Researcher: The target is a bacterial glyoxalase, possibly a single domain of it, and the binder is an antibody Fv.

Target sequence: MTEKKRPSKSHVAFEAKNKKQVDAWYKAALKAGAKDNGGPGYRTEYWPGYYAAFVYDPDGHNIEVVWWDYSKVAKKRK

Starting Fv: VH: EVKLEESGGGLVQPGGSLKLSCAASGFTYSNAFMSWVRQTPDKRLELVAATNDELGAEYYPDSVKGRFTISRDRAKNTLYLQMSSLKSEDTAMYYCTRRLVVKGGLIEYWGQGTLVTVSA VL: DIVMTQSQKFMSTSVGDRVTVTCKASQNVDNSVAWYQQKPGQSPKGLIYSATNRASGVPDRFIGSGSGTDFTLTISNVQSGDLAEYFCQQYDYFPLTFGAGTKLELK

Structure prediction before any mutation:
Amino acid sequence: MTEKKRPSKSHVAFEAKNKKQVDAWYKAALKAGAKDNGGPGYRTEYWPGYYAAFVYDPDGHNIEVVWWDYSKVAKKRK
Amino acid sequence: EVKLEESGGGLVQPGGSLKLSCAASGFTYSNAFMSWVRQTPDKRLELVAATNDELGAEYYPDSVKGRFTISRDRAKNTLYLQMSSLKSEDTAMYYCTRRLVVKGGLIEYWGQGTLVTVSA
Amino acid sequence: DIVMTQSQKFMSTSVGDRVTVTCKASQNVDNSVAWYQQKPGQSPKGLIYSATNRASGVPDRFIGSGSGTDFTLTISNVQSGDLAEYFCQQYDYFPLTFGAGTKLELK
């Protein structure tokens, strides 16, 4: 059986140092021709403080940059 | 169909330990976000542990941090809550919960709960 | 921790009425708010996510609204099966926090 379907795309995630780095990466990726897959923003459905942006690279891979906003997580006591 | 069934609750003395189990079935995806939520006798709901295995993240509120540990056995598709140094204020119905990412942050699946009573 | 305040512990209503349950967050939680229904002897059931979106199978007479700090759940044409306790919950911050609940009762 031969199927012609969209191949399963990998998801690669990179950690950013801050919110500004996520925003800048997304802007630069779109300018370079990446396809939008979700602009910078909190993804609270994943985890509080998960700030991320997503694009598809030219091969259709889902590429993500995430910043962990620890101010959204209660302070550690001790 | 997703089913969550808790067990392991019971009567325990202060300072004691219990391990709660949550047998899970019917998942289409592995367990991205699971948690334990308790309901105290006054009906208040409180998160006591959360995990997201895909992110490698766990969370415990200060009220239980250092005393409660969430864990999983993927082979048995079972979520655990190890409780130690139990206090009377830990008396509650303990719910195993799961949320699907596609439903925002909604806790879509709740077990029927297992009762923990901490009393001298 | 974010305090979710449901100022009414009880609300009296009649079948066919329209009621509004309110919930105020102690700080901005954007639209990361859910609502749950709980009947006696049952586990909570999800109604609303992202402040305004109905969960699957929830009748369209359940209407969530608000953003930031002020949120409401409106139930139009109240049915006898809607007589339950309702909880709001924010998921913008850890710990996830719930309101203390509002119990909807018959007049």
């Amino acid at each position: 059986m031969t199927e012609k379907k969209r191949p399963s795309k990998s998801h690669v995630a990179f950690e950013a140092k801050n919110k500004k780095q996520v925003d800048a990466w997304y802007k630069a990726a779109l300018k370079a021709g990446a396809k939008d897959n979700g602009g910078p923003g909190y993804r609270t459905e994943y985890w509080p403080g998960y700030y991320a942006a997503f694009v598809y690279d030219p091969d259709g891979h889902n590429i993500e940059v995430v910043w962990w906003d620890y101010s959204k997580v209660a302070k550690k006591r001790k | 169909e997703v089913k969550l069934e808790e067990s392991g609750g019971g009567l325990v003395q202060p300072g004691g330990s219990l391990k709660l189990s949550c047998a899970a079935s019917g998942f289409t995806y592995s367990n991205a976000f699971m948690s334990w939520v308790r309901q105290t006798p006054d009906k208040r709901l409180e998160l006591v542990a959360a995990t997201n295995d895909e992110l490698g993240a766990e969370y415990y509120p200060d009220s239980v941090k250092g005393r409660f540990t969430i864990s999983r056995d993927r082979a048995k598709n079972t979520l655990y809550l190890q409780m130690s140094s139990l206090k009377s204020e830990d008396t509650a119905m303990y719910y195993c919960t799961r949320r699907l990412v596609v439903k925002g942050g909604l806790i879509e699946y709740w077990g029927q709960g297992t009762l923990v009573t901490v009393s001298a | 921790d974010i305090v979710m305040t449901q100022s009414q512990k009880f609300m009296s209503t009649s079948v066919g009425d329209r009621v509004t349950v309110t919930c105020k967050a102690s700080q901005n939680v954007d639209n990361s708010v859910a609502w749950y229904q709980q009947k006696p002897g049952q586990s909570p059931k999800g109604l609303i996510y992202s402040a305004t979106n109905r969960a699957s199978g929830v009748p369209d007479r359940f209407i969530g609204s608000g953003s930031g700090t002020d949120f409401t759940l409106t139930i139009s044409n109240v049915q006898s099966g809607d007589l339950a306790e309702y909880f709001c919950q924010q998921y913008d911050y850890f710990p996830l926090t719930f309101g203390a609940g509002t119990k909807l009762e018959l007049k």

Where does it sit?

Modeller: On a loop running from Thr44 to Gly49, nearby strand residues such as Tyr50 and Trp68, and a lysine-rich stretch near the C-terminus. The structures and binding effects we discuss are all computed, not measured. HC and LC mark the antibody's heavy and light chains, each numbered sequentially; unmarked residues are the target's.

Researcher: What does HC V101N + LC Y93L do?

Modeller: HC Val101 in CDR-H3 rests against Tyr46, and LC Tyr93 in CDR-L3 against Lys72. The pair is predicted to impair binding. No reliable pose emerges, and either mutation could be responsible.

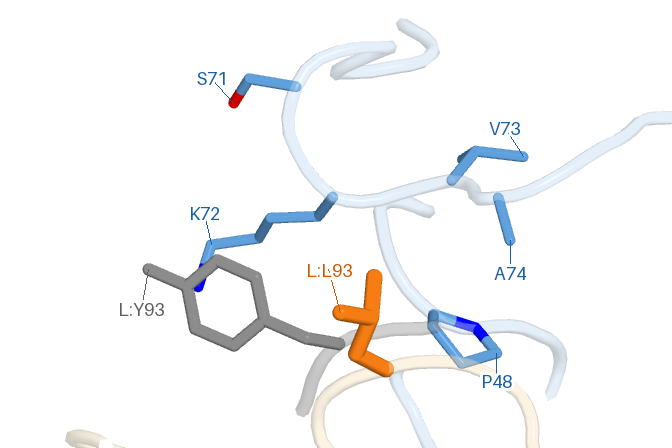
LC Y93L near Pro48, Lys72 and Val73, with the old side chain gray, the new one orange and target residues blue. Each close-up shows one of several predicted models, with close polar atoms joined by dashes; the description keeps to bonds found in a majority of the models.

Researcher: And LC P95L, in CDR-L3?

Modeller: The proline only grazes Ala74. Leucine comes out behind in the prediction, with its placement uncertain. Proline restricts the backbone, so it may hold this loop in shape.

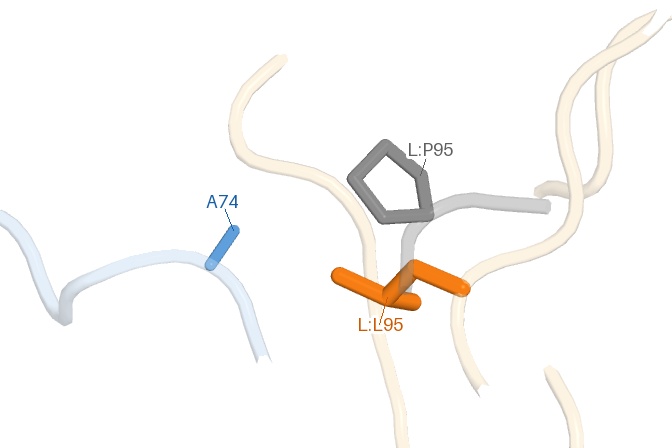
LC P95L beside Ala74, overlaid on the earlier pose.

Researcher: What about HC Y59L?

Modeller: This CDR-H2 tyrosine lies against Trp47 and Val73. Replacing it is predicted to be deleterious. The pose is unresolved, but leucine may be unable to span both residues as the ring does.

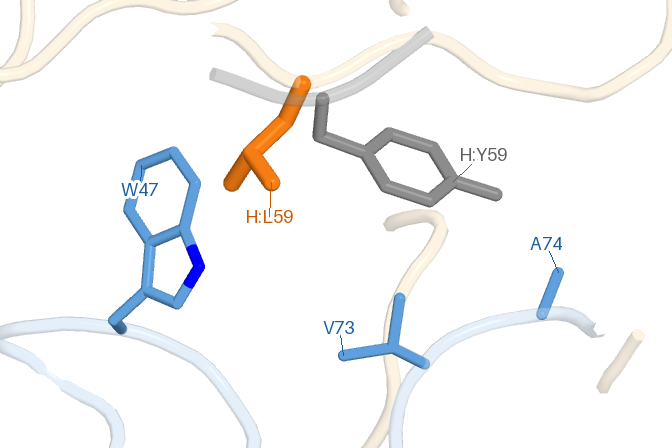
HC Y59L with Trp47, Val73 and Ala74, overlaid on the earlier pose.

Researcher: How does the neighbouring HC E58I fare?

Modeller: The glutamate brushes Trp47. The modelled interface improves, and this variant becomes the current lead. Isoleucine makes equally little contact, so the cause is unclear; it might steady CDR-H2 or remove an unhelpful charge.

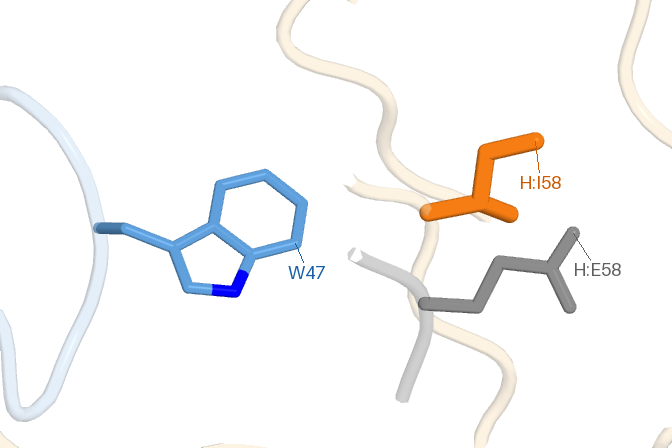
HC E58I beside Trp47.

Researcher: Suppose we add LC D92N + F94W.

Modeller: LC Asp92 forms a salt bridge with Lys72. LC Phe94 contacts Trp47, Pro48 and Val73, and its backbone hydrogen-bonds to that of Lys72. This variant falls far behind in the prediction and has no dependable pose. Lost charge, added bulk or both could explain it.

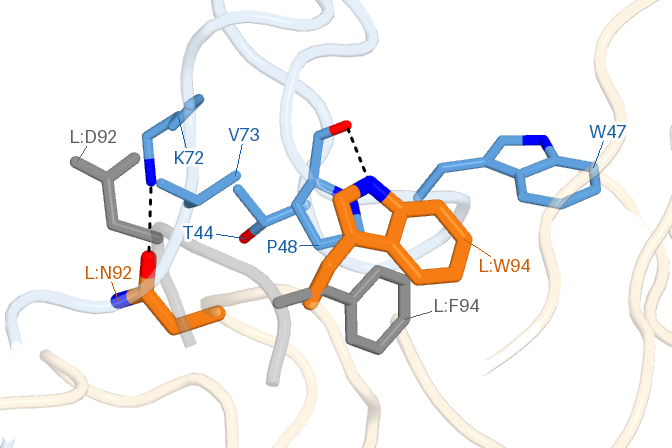
LC D92N + F94W with Thr44, Trp47, Pro48, Lys72 and Val73.

Researcher: And HC T28A + A50V + N52Q with LC F94D?

Modeller: HC Thr28 in CDR-H1 skims Lys5. In CDR-H2, HC Ala50 and HC Asn52 touch Trp47, the latter also hydrogen-bonding to the Tyr46 backbone. LC Phe94 sits against Trp47, Pro48 and Val73. The modelled interface deteriorates sharply, leaving no trustworthy pose. Crowding Trp47 or burying an aspartate could be costly, but the effects cannot be separated.

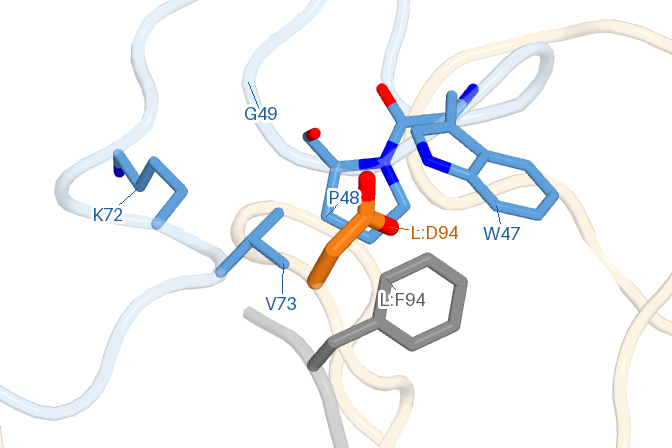
LC F94D with Trp47, Pro48, Lys72 and Val73, overlaid on the earlier pose.

Researcher: What happens with HC F33L + L106I?

Modeller: HC Phe33 in CDR-H1 leans on Trp47, while HC Leu106 in CDR-H3 has no lasting contact. Together the mutations are predicted to improve binding, and both join the current lead. The pose shifts: HC Leu33 keeps Trp47, HC Ile106 and HC Val101 reach Glu45, and HC Arg99 loses its hydrogen bond to the Thr44 backbone. The extra packing may outweigh that loss.

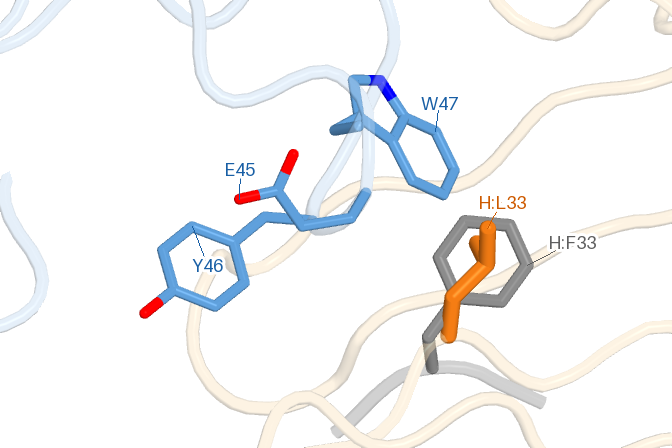
HC F33L with Glu45, Tyr46 and Trp47, the old binder overlaid on the new pose.

Researcher: Then what about HC R99V?

Modeller: That CDR-H3 arginine now only just reaches Glu45. Valine is predicted to be strongly deleterious. It packs against Glu45 in a shifted pose, so contact alone is not enough. Arginine may offer a favorable charge near the glutamate or support the loop.

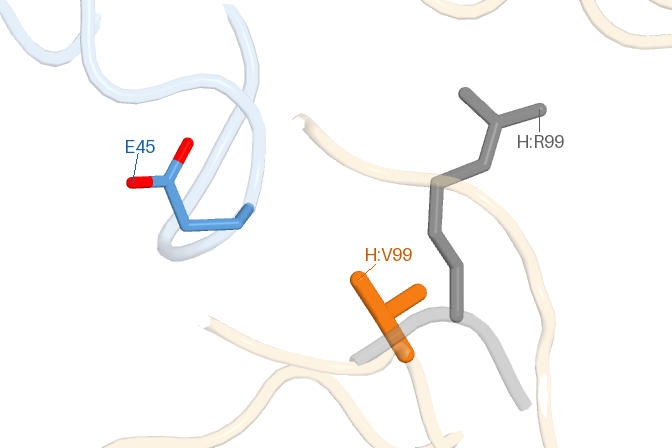
HC R99V beside Glu45.

Researcher: How about LC Y93K alone?

Modeller: The tyrosine lies along Lys72. Lysine is predicted to impair binding. It keeps that contact, LC Asp92 adds packing on Lys72, and framework HC Asp62 gains a salt bridge with Lys75. Perhaps an aromatic ring suits the hydrocarbon stem of Lys72 better than a flexible, like-charged chain.

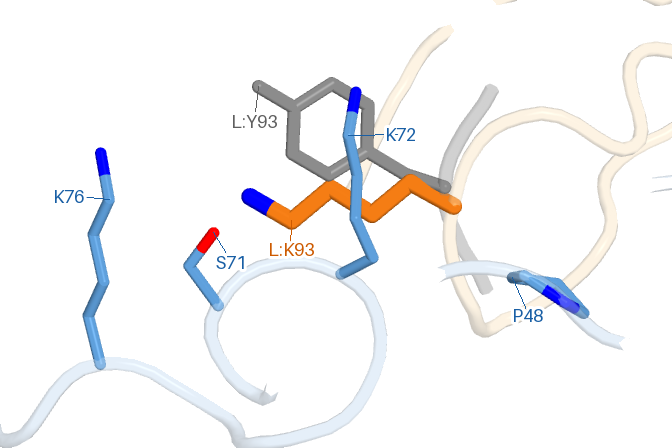
LC Y93K with Pro48, Ser71, Lys72 and Lys76.

Researcher: And HC A57Y with LC Y91A + D92H + Y93Q?

Modeller: HC Ala57 in CDR-H2 touches Trp47 and Trp68. LC Tyr91 contacts Thr44, while LC Asp92 and LC Tyr93 hold Lys72 through a salt bridge and packing. The combination comes out far behind in the prediction, without a credible pose. Stripping three CDR-L3 side chains is a plausible cause, though the new tyrosine could contribute.

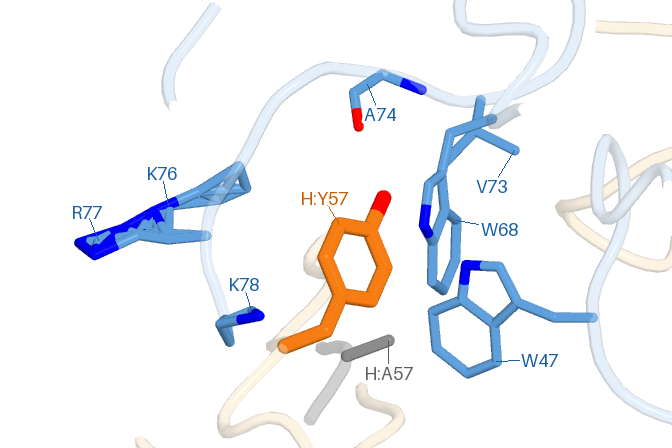
HC A57Y with Trp47, Trp68 and Val73, overlaid on the earlier pose.

Researcher: What does HC A57R do?

Modeller: It replaces the same alanine beside Trp47 and Trp68. This is predicted to be beneficial and enters the current lead. Arginine retains both tryptophan contacts and hydrogen-bonds to Tyr70, while HC Asn31 gains contact with Tyr46. A long chain with a flat, charged tip probably suits these aromatic rings.

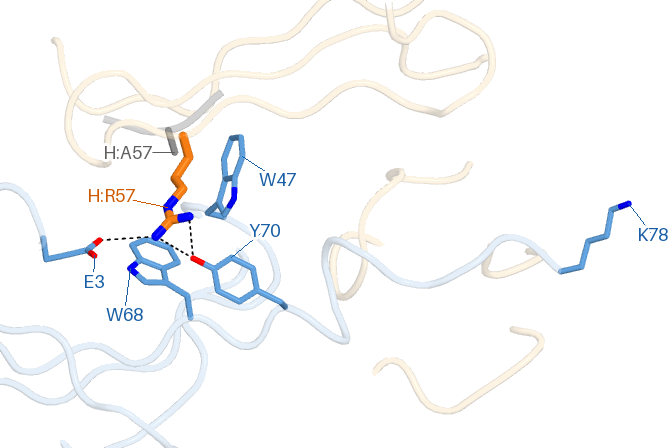
HC A57R with Trp47, Trp68 and Tyr70.

Researcher: And HC L100F?

Modeller: This CDR-H3 leucine has no persistent target contact. The swap is predicted to be neutral and is not kept. Phenylalanine finds no partner either, which likely explains it, although HC Asp62 picks up Lys76.

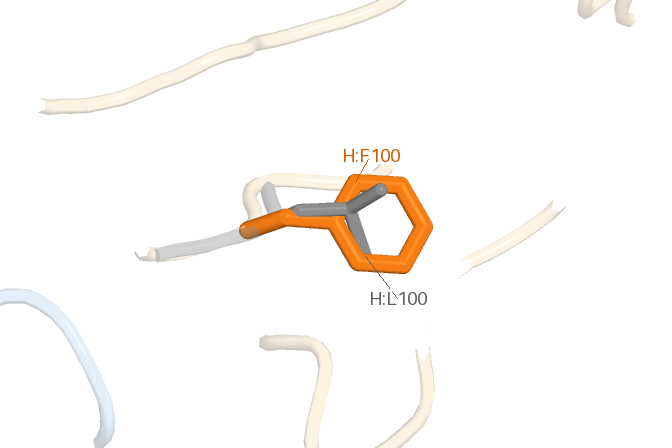
HC L100F, with no target residue close enough to show.

Researcher: What about HC N31R + G105R with LC D30G + F94L?

Modeller: HC Asn31 in CDR-H1 touches Tyr46, and LC Phe94 covers Trp47, Pro48 and Val73. HC Gly105 in CDR-H3 and LC Asp30 in CDR-L1 make no stable contact. The variant comes out ahead in the prediction, so the current lead takes all four. HC Arg31 keeps Tyr46, hydrogen-bonds to Tyr50 and forms a salt bridge with Glu64. LC Leu94 preserves the packing, with backbone hydrogen bonds to Lys72 and Ala74. The other two still lack steady contacts. The new bonds may help, but no mutation can be credited individually.

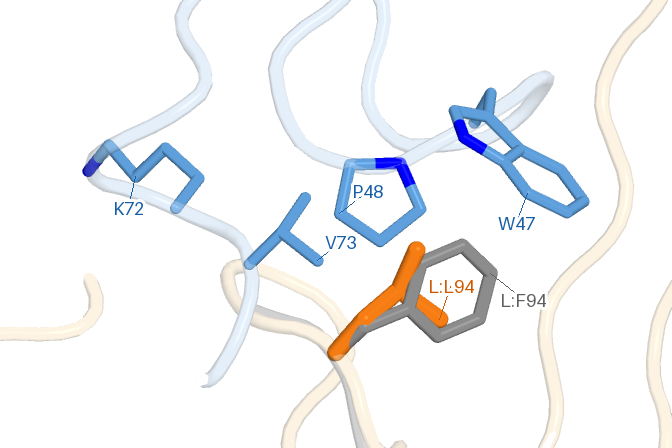
LC F94L with Trp47, Pro48, Lys72 and Val73.

Researcher: How does HC T51V do?

Modeller: This CDR-H2 threonine is at the fringe of Trp47. The modelled interface deteriorates. Valine remains just as peripheral, and HC Leu55 regains contact with Tyr46, so the contacts do not explain the decline.

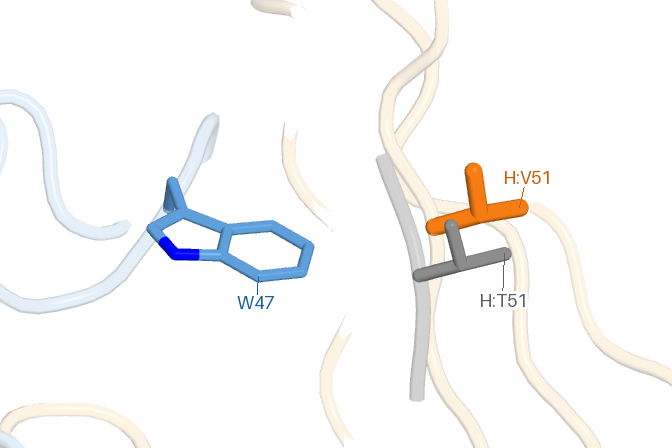
HC T51V beside Trp47.

Researcher: And HC L55M, also in CDR-H2?

Modeller: The leucine nestles against Tyr50 and Trp68. Predicted binding is essentially unchanged, so leucine stays. Methionine additionally reaches Tyr46, while LC Asp92 loses some packing on Lys72. Either hydrophobic chain seems to fit.

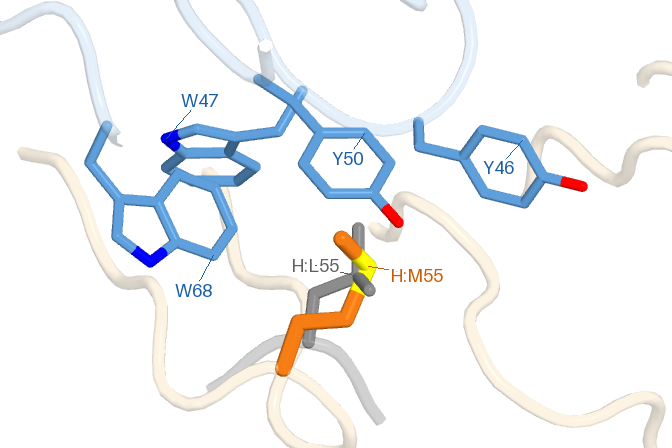
HC L55M with Tyr46, Trp47, Tyr50 and Trp68.

Researcher: What about HC T51Q?

Modeller: Again the threonine hardly meets Trp47. Glutamine is predicted to be deleterious, with similarly marginal contact. Since both valine and glutamine fall behind, threonine's small size and hydroxyl together may support CDR-H2.

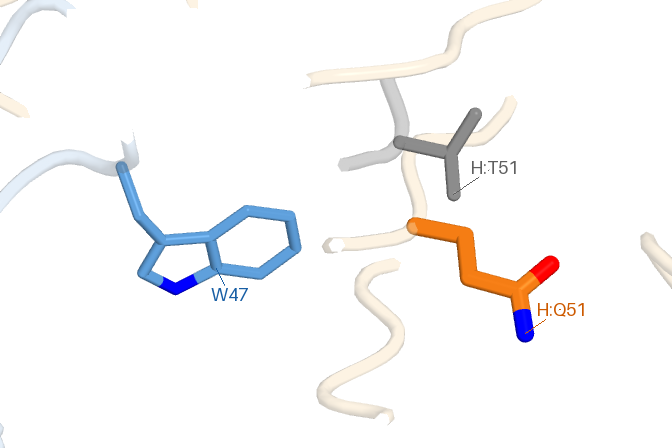
HC T51Q beside Trp47.

Researcher: Which design is best overall?

Modeller: The one carrying HC N31R + F33L + A57R + E58I + G105R + L106I and LC D30G + F94L. It comes out far ahead of the start in the prediction, with a confidently modelled interface.

Final Fv: VH: EVKLEESGGGLVQPGGSLKLSCAASGFTYSRALMSWVRQTPDKRLELVAATNDELGRIYYPDSVKGRFTISRDRAKNTLYLQMSSLKSEDTAMYYCTRRLVVKGRIIEYWGQGTLVTVSA VL: DIVMTQSQKFMSTSVGDRVTVTCKASQNVGNSVAWYQQKPGQSPKGLIYSATNRASGVPDRFIGSGSGTDFTLTISNVQSGDLAEYFCQQYDYLPLTFGAGTKLELK

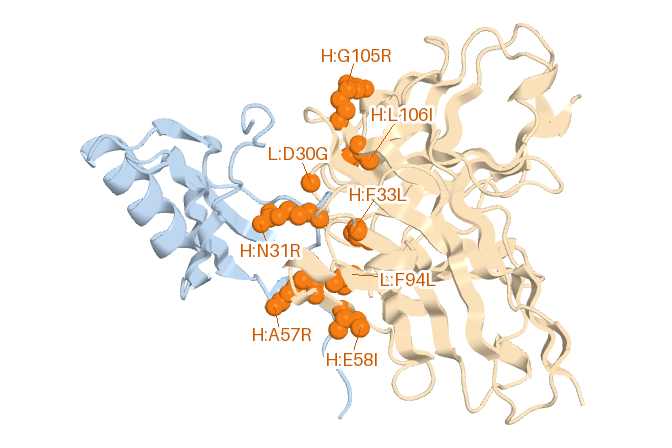
The final complex, with the target pale blue, the binder pale orange and mutated side chains as orange spheres.

Researcher: So what does this target want from a binder?

Modeller: The predictions favor enclosing Trp47 with HC Leu33, Ala50, Asn52, Arg57 and Tyr59, plus LC Leu94. HC position 55 takes leucine or methionine against Tyr50 and Trp68. Arginines suit the surrounding polar groups: HC Arg57 reaches Tyr70, HC Arg99 lies by Glu45, and HC Arg31, assessed only in combination, pairs with Glu64. Branched HC Val101 and Ile106 also pack against Glu45. Lys72 is best met by acidic LC Asp92 and aromatic LC Tyr93.

The predictions also favor keeping HC Thr51, HC Ile58 and LC Pro95 despite their scant contact. They argue against leucine at HC 59, valine at HC 99, lysine at LC 93, and replacing several contacting CDR-L3 side chains at once.